Designing a minibinder against the CRISPR protein Csm2

The surface this binder covers is mostly helical, with a stretch of nonpolar and aromatic side chains bordered by charged ones. It belongs to the CRISPR system Cms protein Csm2 from Desulfovibrionaceae, and the sequence used may be one domain of that protein. All structures and outcomes here come from computation, not from experiment.

Target: MIRYYTDKGTIDPELVDGQALKVARQLVVRYNDRIDQRNSIKSSQLRKFYGDVKSLELTWSNQQKSDAAFLGILPQIKMLKAKVAYAKGRGVVTHYFAQWIGDNVDQISKPDDFKAFLLHFEAVVGFCYGEGLKD

Starting binder: DDDDDDGLSPEELLKKARKIVKKAKKGGKKGFTAKAFAKVLKLFVKALKKKASKKILAELRKLDRIFLDHWLQQQ

Predicted starting complex, target first:
Amino acid sequence: MIRYYTDKGTIDPELVDGQALKVARQLVVRYNDRIDQRNSIKSSQLRKFYGDVKSLELTWSNQQKSDAAFLGILPQIKMLKAKVAYAKGRGVVTHYFAQWIGDNVDQISKPDDFKAFLLHFEAVVGFCYGEGLKD
Amino acid sequence: DDDDDDGLSPEELLKKARKIVKKAKKGGKKGFTAKAFAKVLKLFVKALKKKASKKILAELRKLDRIFLDHWLQQQ
Repeated sequence: MIRYYTDKGTIDPELVDGQALKVARQLVVRYNDRIDQRNSIKSSQLRKFYGDVKSLELTWSNQQKSDAAFLGILPQIKMLKAKVAYAKGRGVVTHYFAQWIGDNVDQISKPDDFKAFLLHFEAVVGFCYGEGLKD
Repeated sequence: DDDDDDGLSPEELLKKARKIVKKAKKGGKKGFTAKAFAKVLKLFVKALKKKASKKILAELRKLDRIFLDHWLQQQ
């Protein structure tokens, strides 16, 4: 389970470090020191889903990131579960990626949760390329 | 190496990240490499662990996002 906050309610630094690295190593799977392309997330799909999340952040930002505007985008945030389930059913994303998206989306109910998710996702992208993910 | 950065202040971490981005910009579109992105991300993580001010963390995140914006424009 991904932990967003420390006991004091601040962002857990591991969200962008150890937790993100662990996720990246499950997304960029290796077999005999080579990337197992069949069992790894495709760069294009990682980019698509991050782009969807970033587009929602932009929509919220265009409304001054108000709490009221957040409630307006929350249904679209929740729809990411349906989008990733469809991609999994088509075989274009891995089971782990779909589960990771779903688990994060399930934790999002307030603005800080979405901010934490976006930060975590960005770290995961960085670590995926650190693990050798290629275009 | 990354461990050499453990002794840097949050301000020094930010300065180092700015140098990496400046160098990446000089390389044009090809200058925004996965290696440079990983280095800037690690500097942000160290600053977060050192409890850097919100202002410094925001500046570091802007630098990370330059790499992400470039990455999003790829096909």

The 75-residue binder meets the target through its helices 3 and 4. Each round makes mutations in the parent, the best design so far, and compares the result with it. Mutations always refer to binder residues.

1. What does K49I + R61I do to helices 3 and 4? The variant is predicted to bind far worse. In the parent, K49 lies against target P13 and forms salt bridges with E14 and D17, while R61 rests on target L119 and pairs with E122. Isoleucine can neither pair with these acids nor hydrogen-bond to them, a plausible cause, though the variant has no reliable pose to inspect.

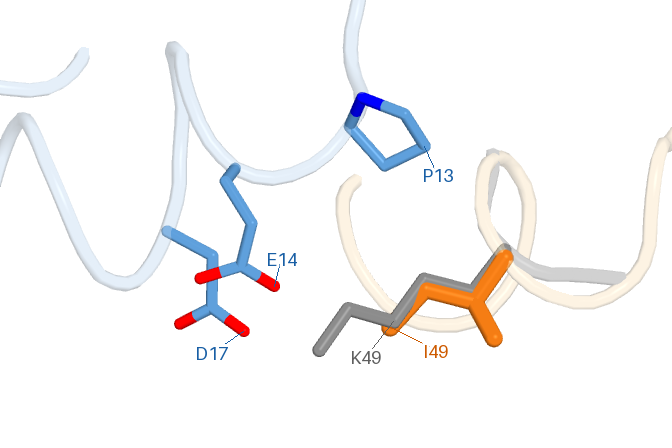
K49I near target P13, E14 and D17, laid onto the parent's pose, with the old side chain gray, the new one orange and target residues blue. Here and below, any dashes link polar atoms that lie close in one sampled model; the text follows the consensus of the predictions, so the two can differ.

2. How does helix 4 respond to R65E + L68E? Predicted affinity falls sharply. Binder R65 normally forms salt bridges with target E57 and E122, despite the like charge of nearby K54, and L68 nestles against target Y50, E122 and V125. The variant cannot be placed with confidence, but both new acids would crowd E122, and one would sit in a largely nonpolar pocket.

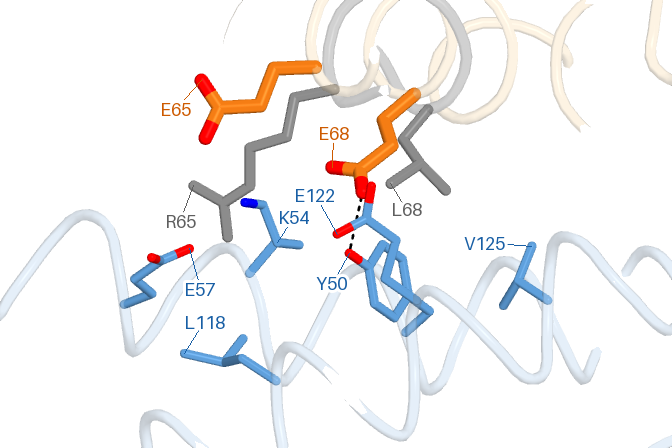
R65E and L68E among target Y50, K54, E57, E122 and V125.

3. What about F37Y + R65E? This pair ranks lower than the parent. Y37 keeps the phenylalanine's contacts with target V125 and G126 and adds a hydrogen bond to the backbone of E122. E65 gains a salt bridge with target K54, but gives up arginine's pairings and brings its negative charge near E122. That trade looks like the larger cost, although neither mutation is tested alone.

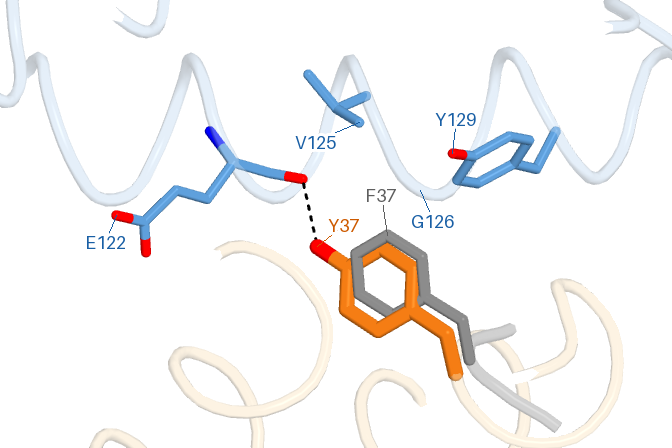
F37Y beside target E122, V125, G126 and Y129.

4. Where does R65M + L68S leave the design? It is expected to be a weaker binder. M65 only grazes target K54 and E122, and the small S68 retains Y50 but no longer reaches E122 or V125. Binder D64 also ends up near the like-charged E122. Lost charge pairing and a less well filled pocket probably both contribute.

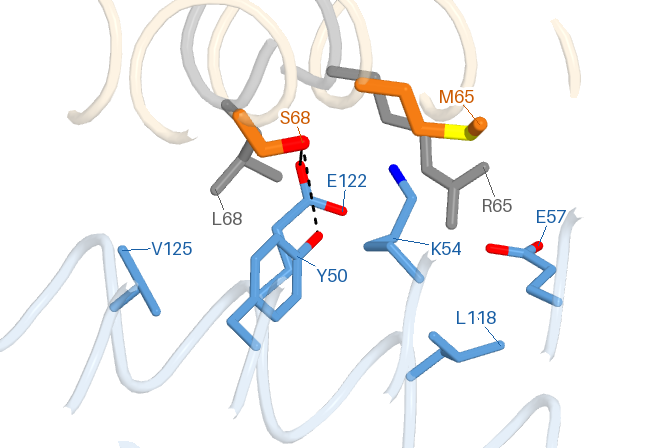
R65M and L68S with target Y50, K54, E57, E122 and V125.

5. What happens with W71N + Q74D, near the binder's C-terminus? The pair is predicted to diminish binding greatly, and no dependable pose emerges. The parent's W71 sits among target L46, R47, Y50, V125 and Y129, hydrogen-bonding to Y129 and the backbone of R47. Q74, in the tail, merely brushes target R47 and D135. Asparagine covers far less surface than tryptophan, making it the likelier cause.

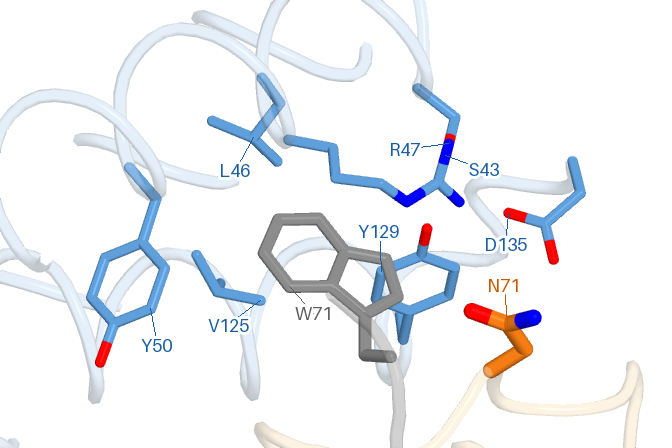
W71N, laid onto the parent's pose, among target L46, R47, Y50, V125 and Y129.

6. How does F37K + R61M fare? It ranks far lower, with an uncertain placement on the target. The ring of binder F37 had covered target V125 and G126, where the absence of a glycine side chain leaves room for a flat group. Lysine would bring a charge to that nonpolar spot, while M61 would give up the polar link to target E122. Either could be responsible.

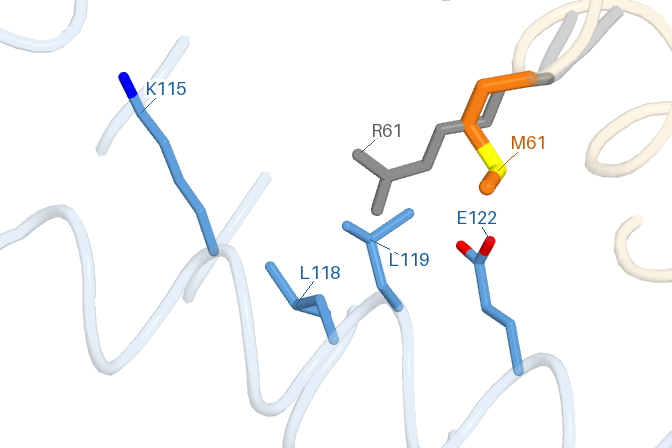
R61M near target K115, L118, L119 and E122.

7. What comes of F44I + W71Y? Predicted affinity drops steeply, and the binder's position is unresolved. In the parent, F44 in helix 3 leans on target L119. Isoleucine is shorter and branched, and tyrosine, though aromatic, may not span the pocket as W71 does. Keeping a residue's general chemical class evidently need not keep its fit.

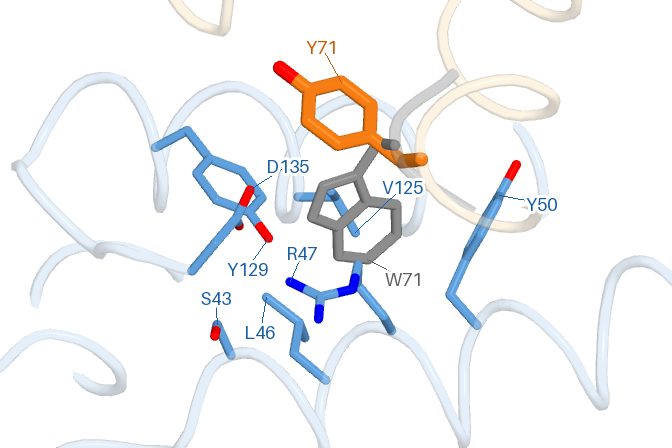
W71Y with target L46, R47, Y50, V125 and Y129.

8. And L48Y + W71N? This design is expected to be a much weaker binder, without a trustworthy pose. Binder L48 in helix 3 ordinarily touches target P13, where tyrosine would add bulk and a hydroxyl. Since W71N also appears in round 5 with a similar result, it is the natural suspect, and little can be concluded about Y48.

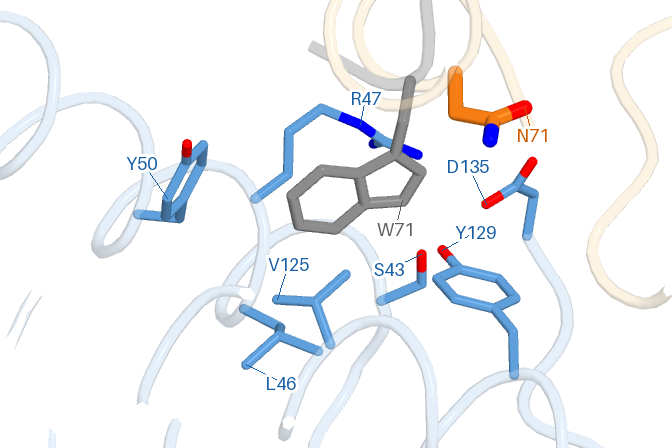
W71N in the pocket of target L46, R47, Y50, V125 and Y129, laid onto the parent's pose.

9. What is the effect of F44E + R61H? The design is predicted to bind far worse, and its contacts cannot be read reliably. Both original residues lie against target L119. Glutamate would put a charge on that leucine, where desolvating it should be costly. Histidine can still hydrogen-bond, but is shorter than arginine and usually neutral. This round cannot separate the two.

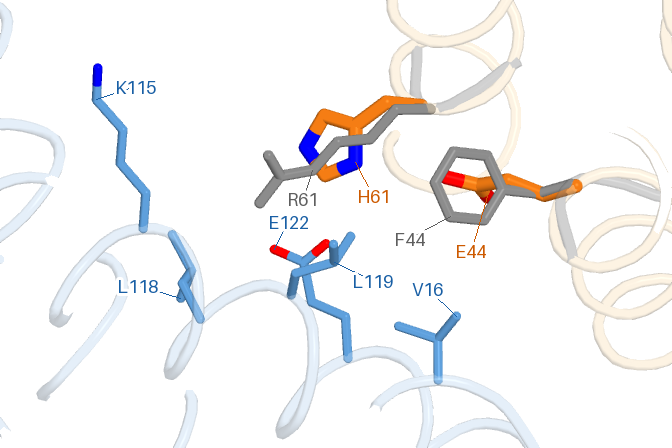
F44E and R61H, laid onto the parent's pose, near target V16, L118, L119 and E122.

10. How does helix 3 take V45F + L48V? The variant ranks far below the parent and finds no convincing pose. Binder V45 had fitted against target V16 and D17, a turn away from L48 on P13. Phenylalanine may be too large for the first site, and valine too short for the second.

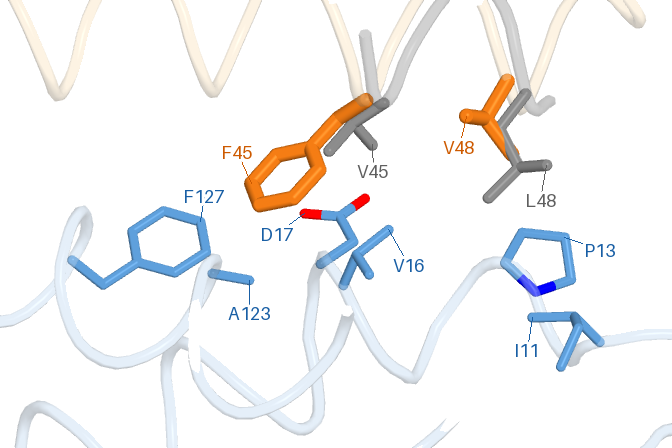
V45F and L48V with target I11, P13, V16, D17 and F127.

11. What follows from F44Y + Q75E? Predicted affinity is about the same, and the parent stays. Y44 rests on target L119 as phenylalanine does, and the binder's last residue only skims target R47 in either form. Set beside rounds 7 and 9, this suggests that an aromatic ring suits position 44, with or without a hydroxyl.

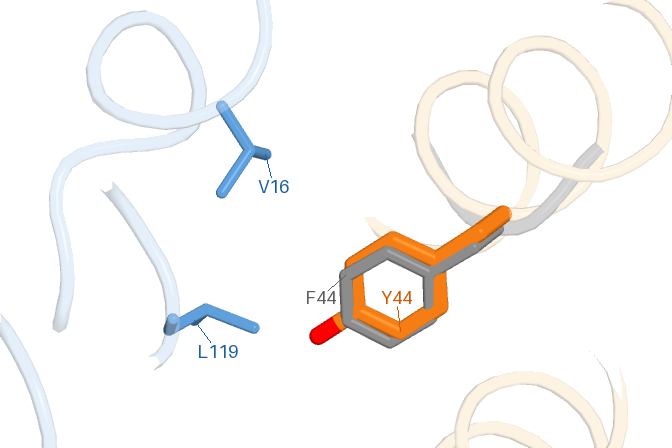
F44Y beside target V16 and L119.

12. How does V45A + R65M compare? It is predicted to bind worse. A45 keeps target D17 but loses V16, and M65 lies against K54 and E122 without forming salt bridges. Binder L48 now reaches target I11, and R61 pairs with E57 while approaching the like-charged K54. With rounds 2 to 4, this hints that arginine is valuable at position 65.

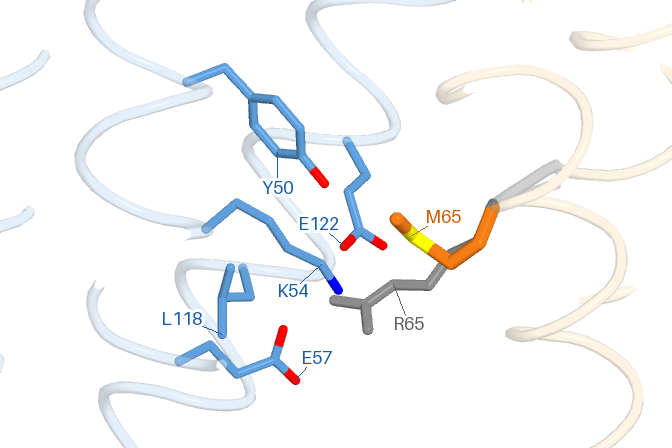
R65M among target Y50, K54, E57, L118 and E122.

13. What does L48I + W71I bring? Predicted affinity falls a long way, and no pose is well supported. I48 would meet target P13 with the same size as leucine but different branching. I71 would lose both the broad ring and the side-chain hydrogen-bond donor of tryptophan, which seems the more serious change.

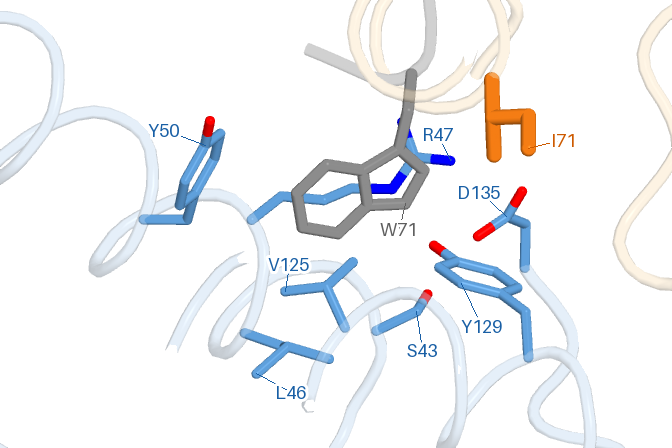
W71I with target L46, R47, Y50, V125 and Y129.

14. Where does V45I + D69M land? It ranks lower. I45 keeps target V16 and D17 and extends to F127, which binder L41 stops touching. D69 in helix 4 had only slight contact with target K54, and M69 has no lasting partner. Extra bulk at 45 or the lost negative charge may matter, but the contacts give no clear explanation.

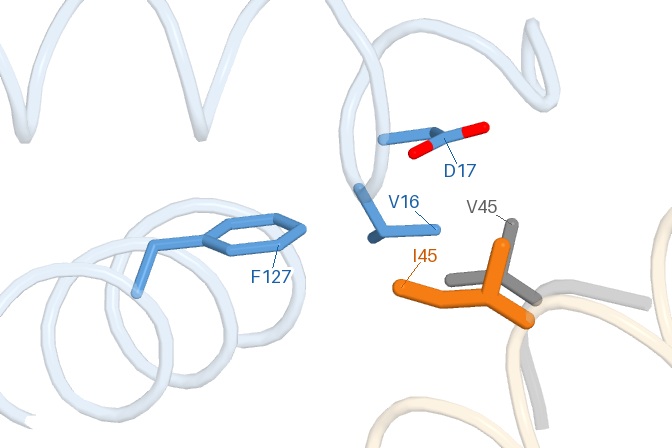
V45I next to target V16, D17 and F127.

15. What about R61H + Q74E? The pair is predicted to boost binding, and the variant becomes the parent. H61 stays against target L119 and replaces the salt bridge to E122 with a hydrogen bond. E74 sits near the like-charged target D135, so the contacts do not readily explain the gain. Histidine is evidently acceptable at 61, which points to F44E as the problem in round 9.

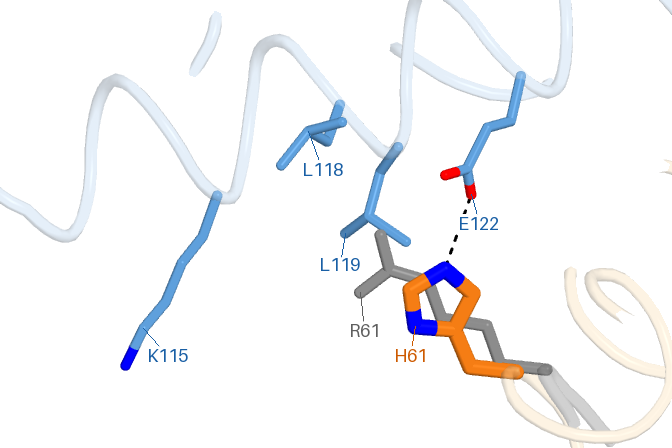
R61H with target K115, L118, L119 and E122.

16. How does the new parent respond to A38V + V45A in helix 3? It is expected to be a much stronger binder, and both mutations are carried forward. A38 had no steady partner, whereas V38 reaches target F127. A45 keeps D17 and lets go of V16, while binder L41 shifts from target F127 to G126. More bulk at 38 and less at 45 may seat the helix better. V45A also features in the lower-ranked round 12, so it cannot be credited alone.

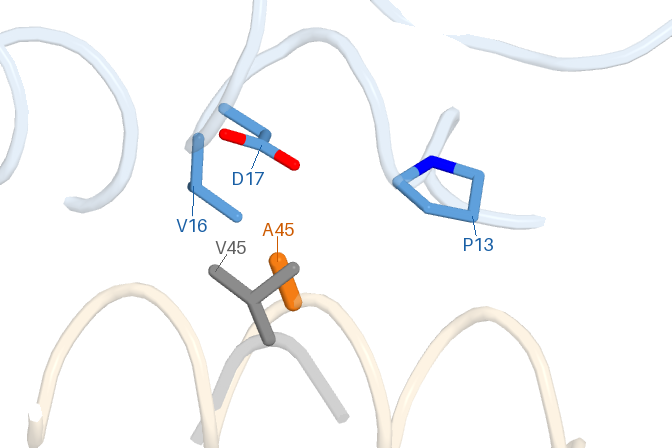
V45A beside target P13, V16 and D17.

17. What does A58E + D64N do in helix 4? The ranking is essentially unchanged, so the parent is retained. Neither position has steady contact with the target before or after, which probably explains why altering their charges matters so little.

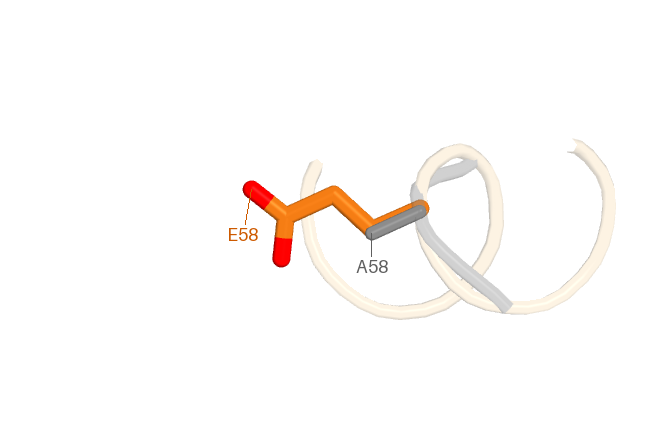
A58E, with no target residue close enough to be drawn.

18. And what of L57I + W71I? This variant is predicted to bind worse. Binder position 57 stays clear of the target, while I71 keeps only Y129 from the tryptophan's pocket and loses its hydrogen bonds. Other contacts shift: binder L72 hydrogen-bonds to the backbone of target R47, and K49 loses its salt bridge with D17. The underfilled pocket is the likely cause, in line with every other replacement of W71.

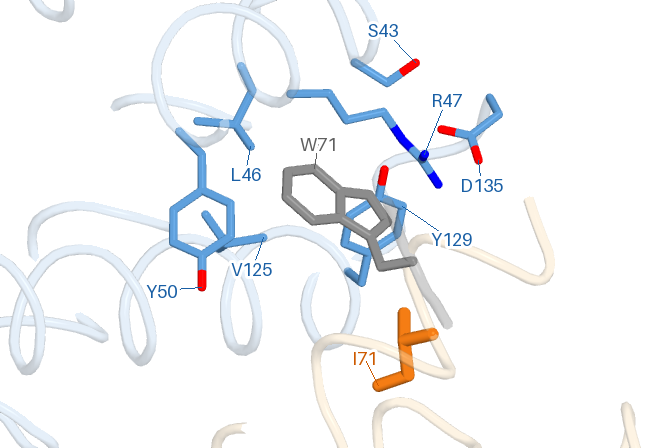
W71I surrounded by target L46, R47, Y50, V125 and Y129.

The best design is the one from round 16, carrying A38V + V45A + R61H + Q74E. It ranks far higher than the start, and its interface is predicted with confidence.

Final binder: DDDDDDGLSPEELLKKARKIVKKAKKGGKKGFTAKAFVKVLKLFAKALKKKASKKILAELHKLDRIFLDHWLQEQ

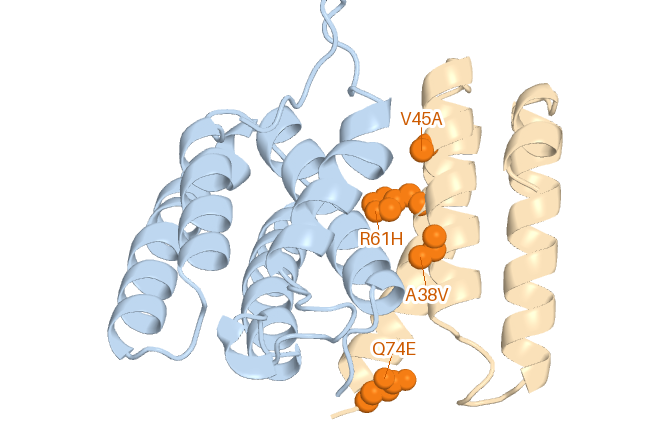
The final complex, with the target pale blue, the binder pale orange and the side chains that differ from the start as orange spheres.

What does this target want from a binder? Since every round changes two residues, the preferences at single positions are inferences. On helix 4, the predictions favor tryptophan at 71 to fill the pocket of target L46, R47, Y50, V125 and Y129, leucine at 68 against Y50 and V125, and arginine at 65 to pair with E57 and E122. At 61 they favor a side chain that can rest on target L119 and make a polar bond to E122, as histidine does.

On helix 3, they favor aromatic rings at 37 over target G126 and at 44 against L119, with valine at 38 reaching F127 in combination with a small alanine at 45. Binder L41 covers target A123 and G126, L48 covers I11 and P13, and K49 supplies the positive charge for E14 and D17.

The changes to avoid, according to these predictions, are a smaller residue at 71, charges at the nonpolar positions 37, 44 and 68, added bulk at 45, and loss of the polar partners for the target's acids at 49, 61 and 65. Positions 58, 64 and 75 appear freer to vary.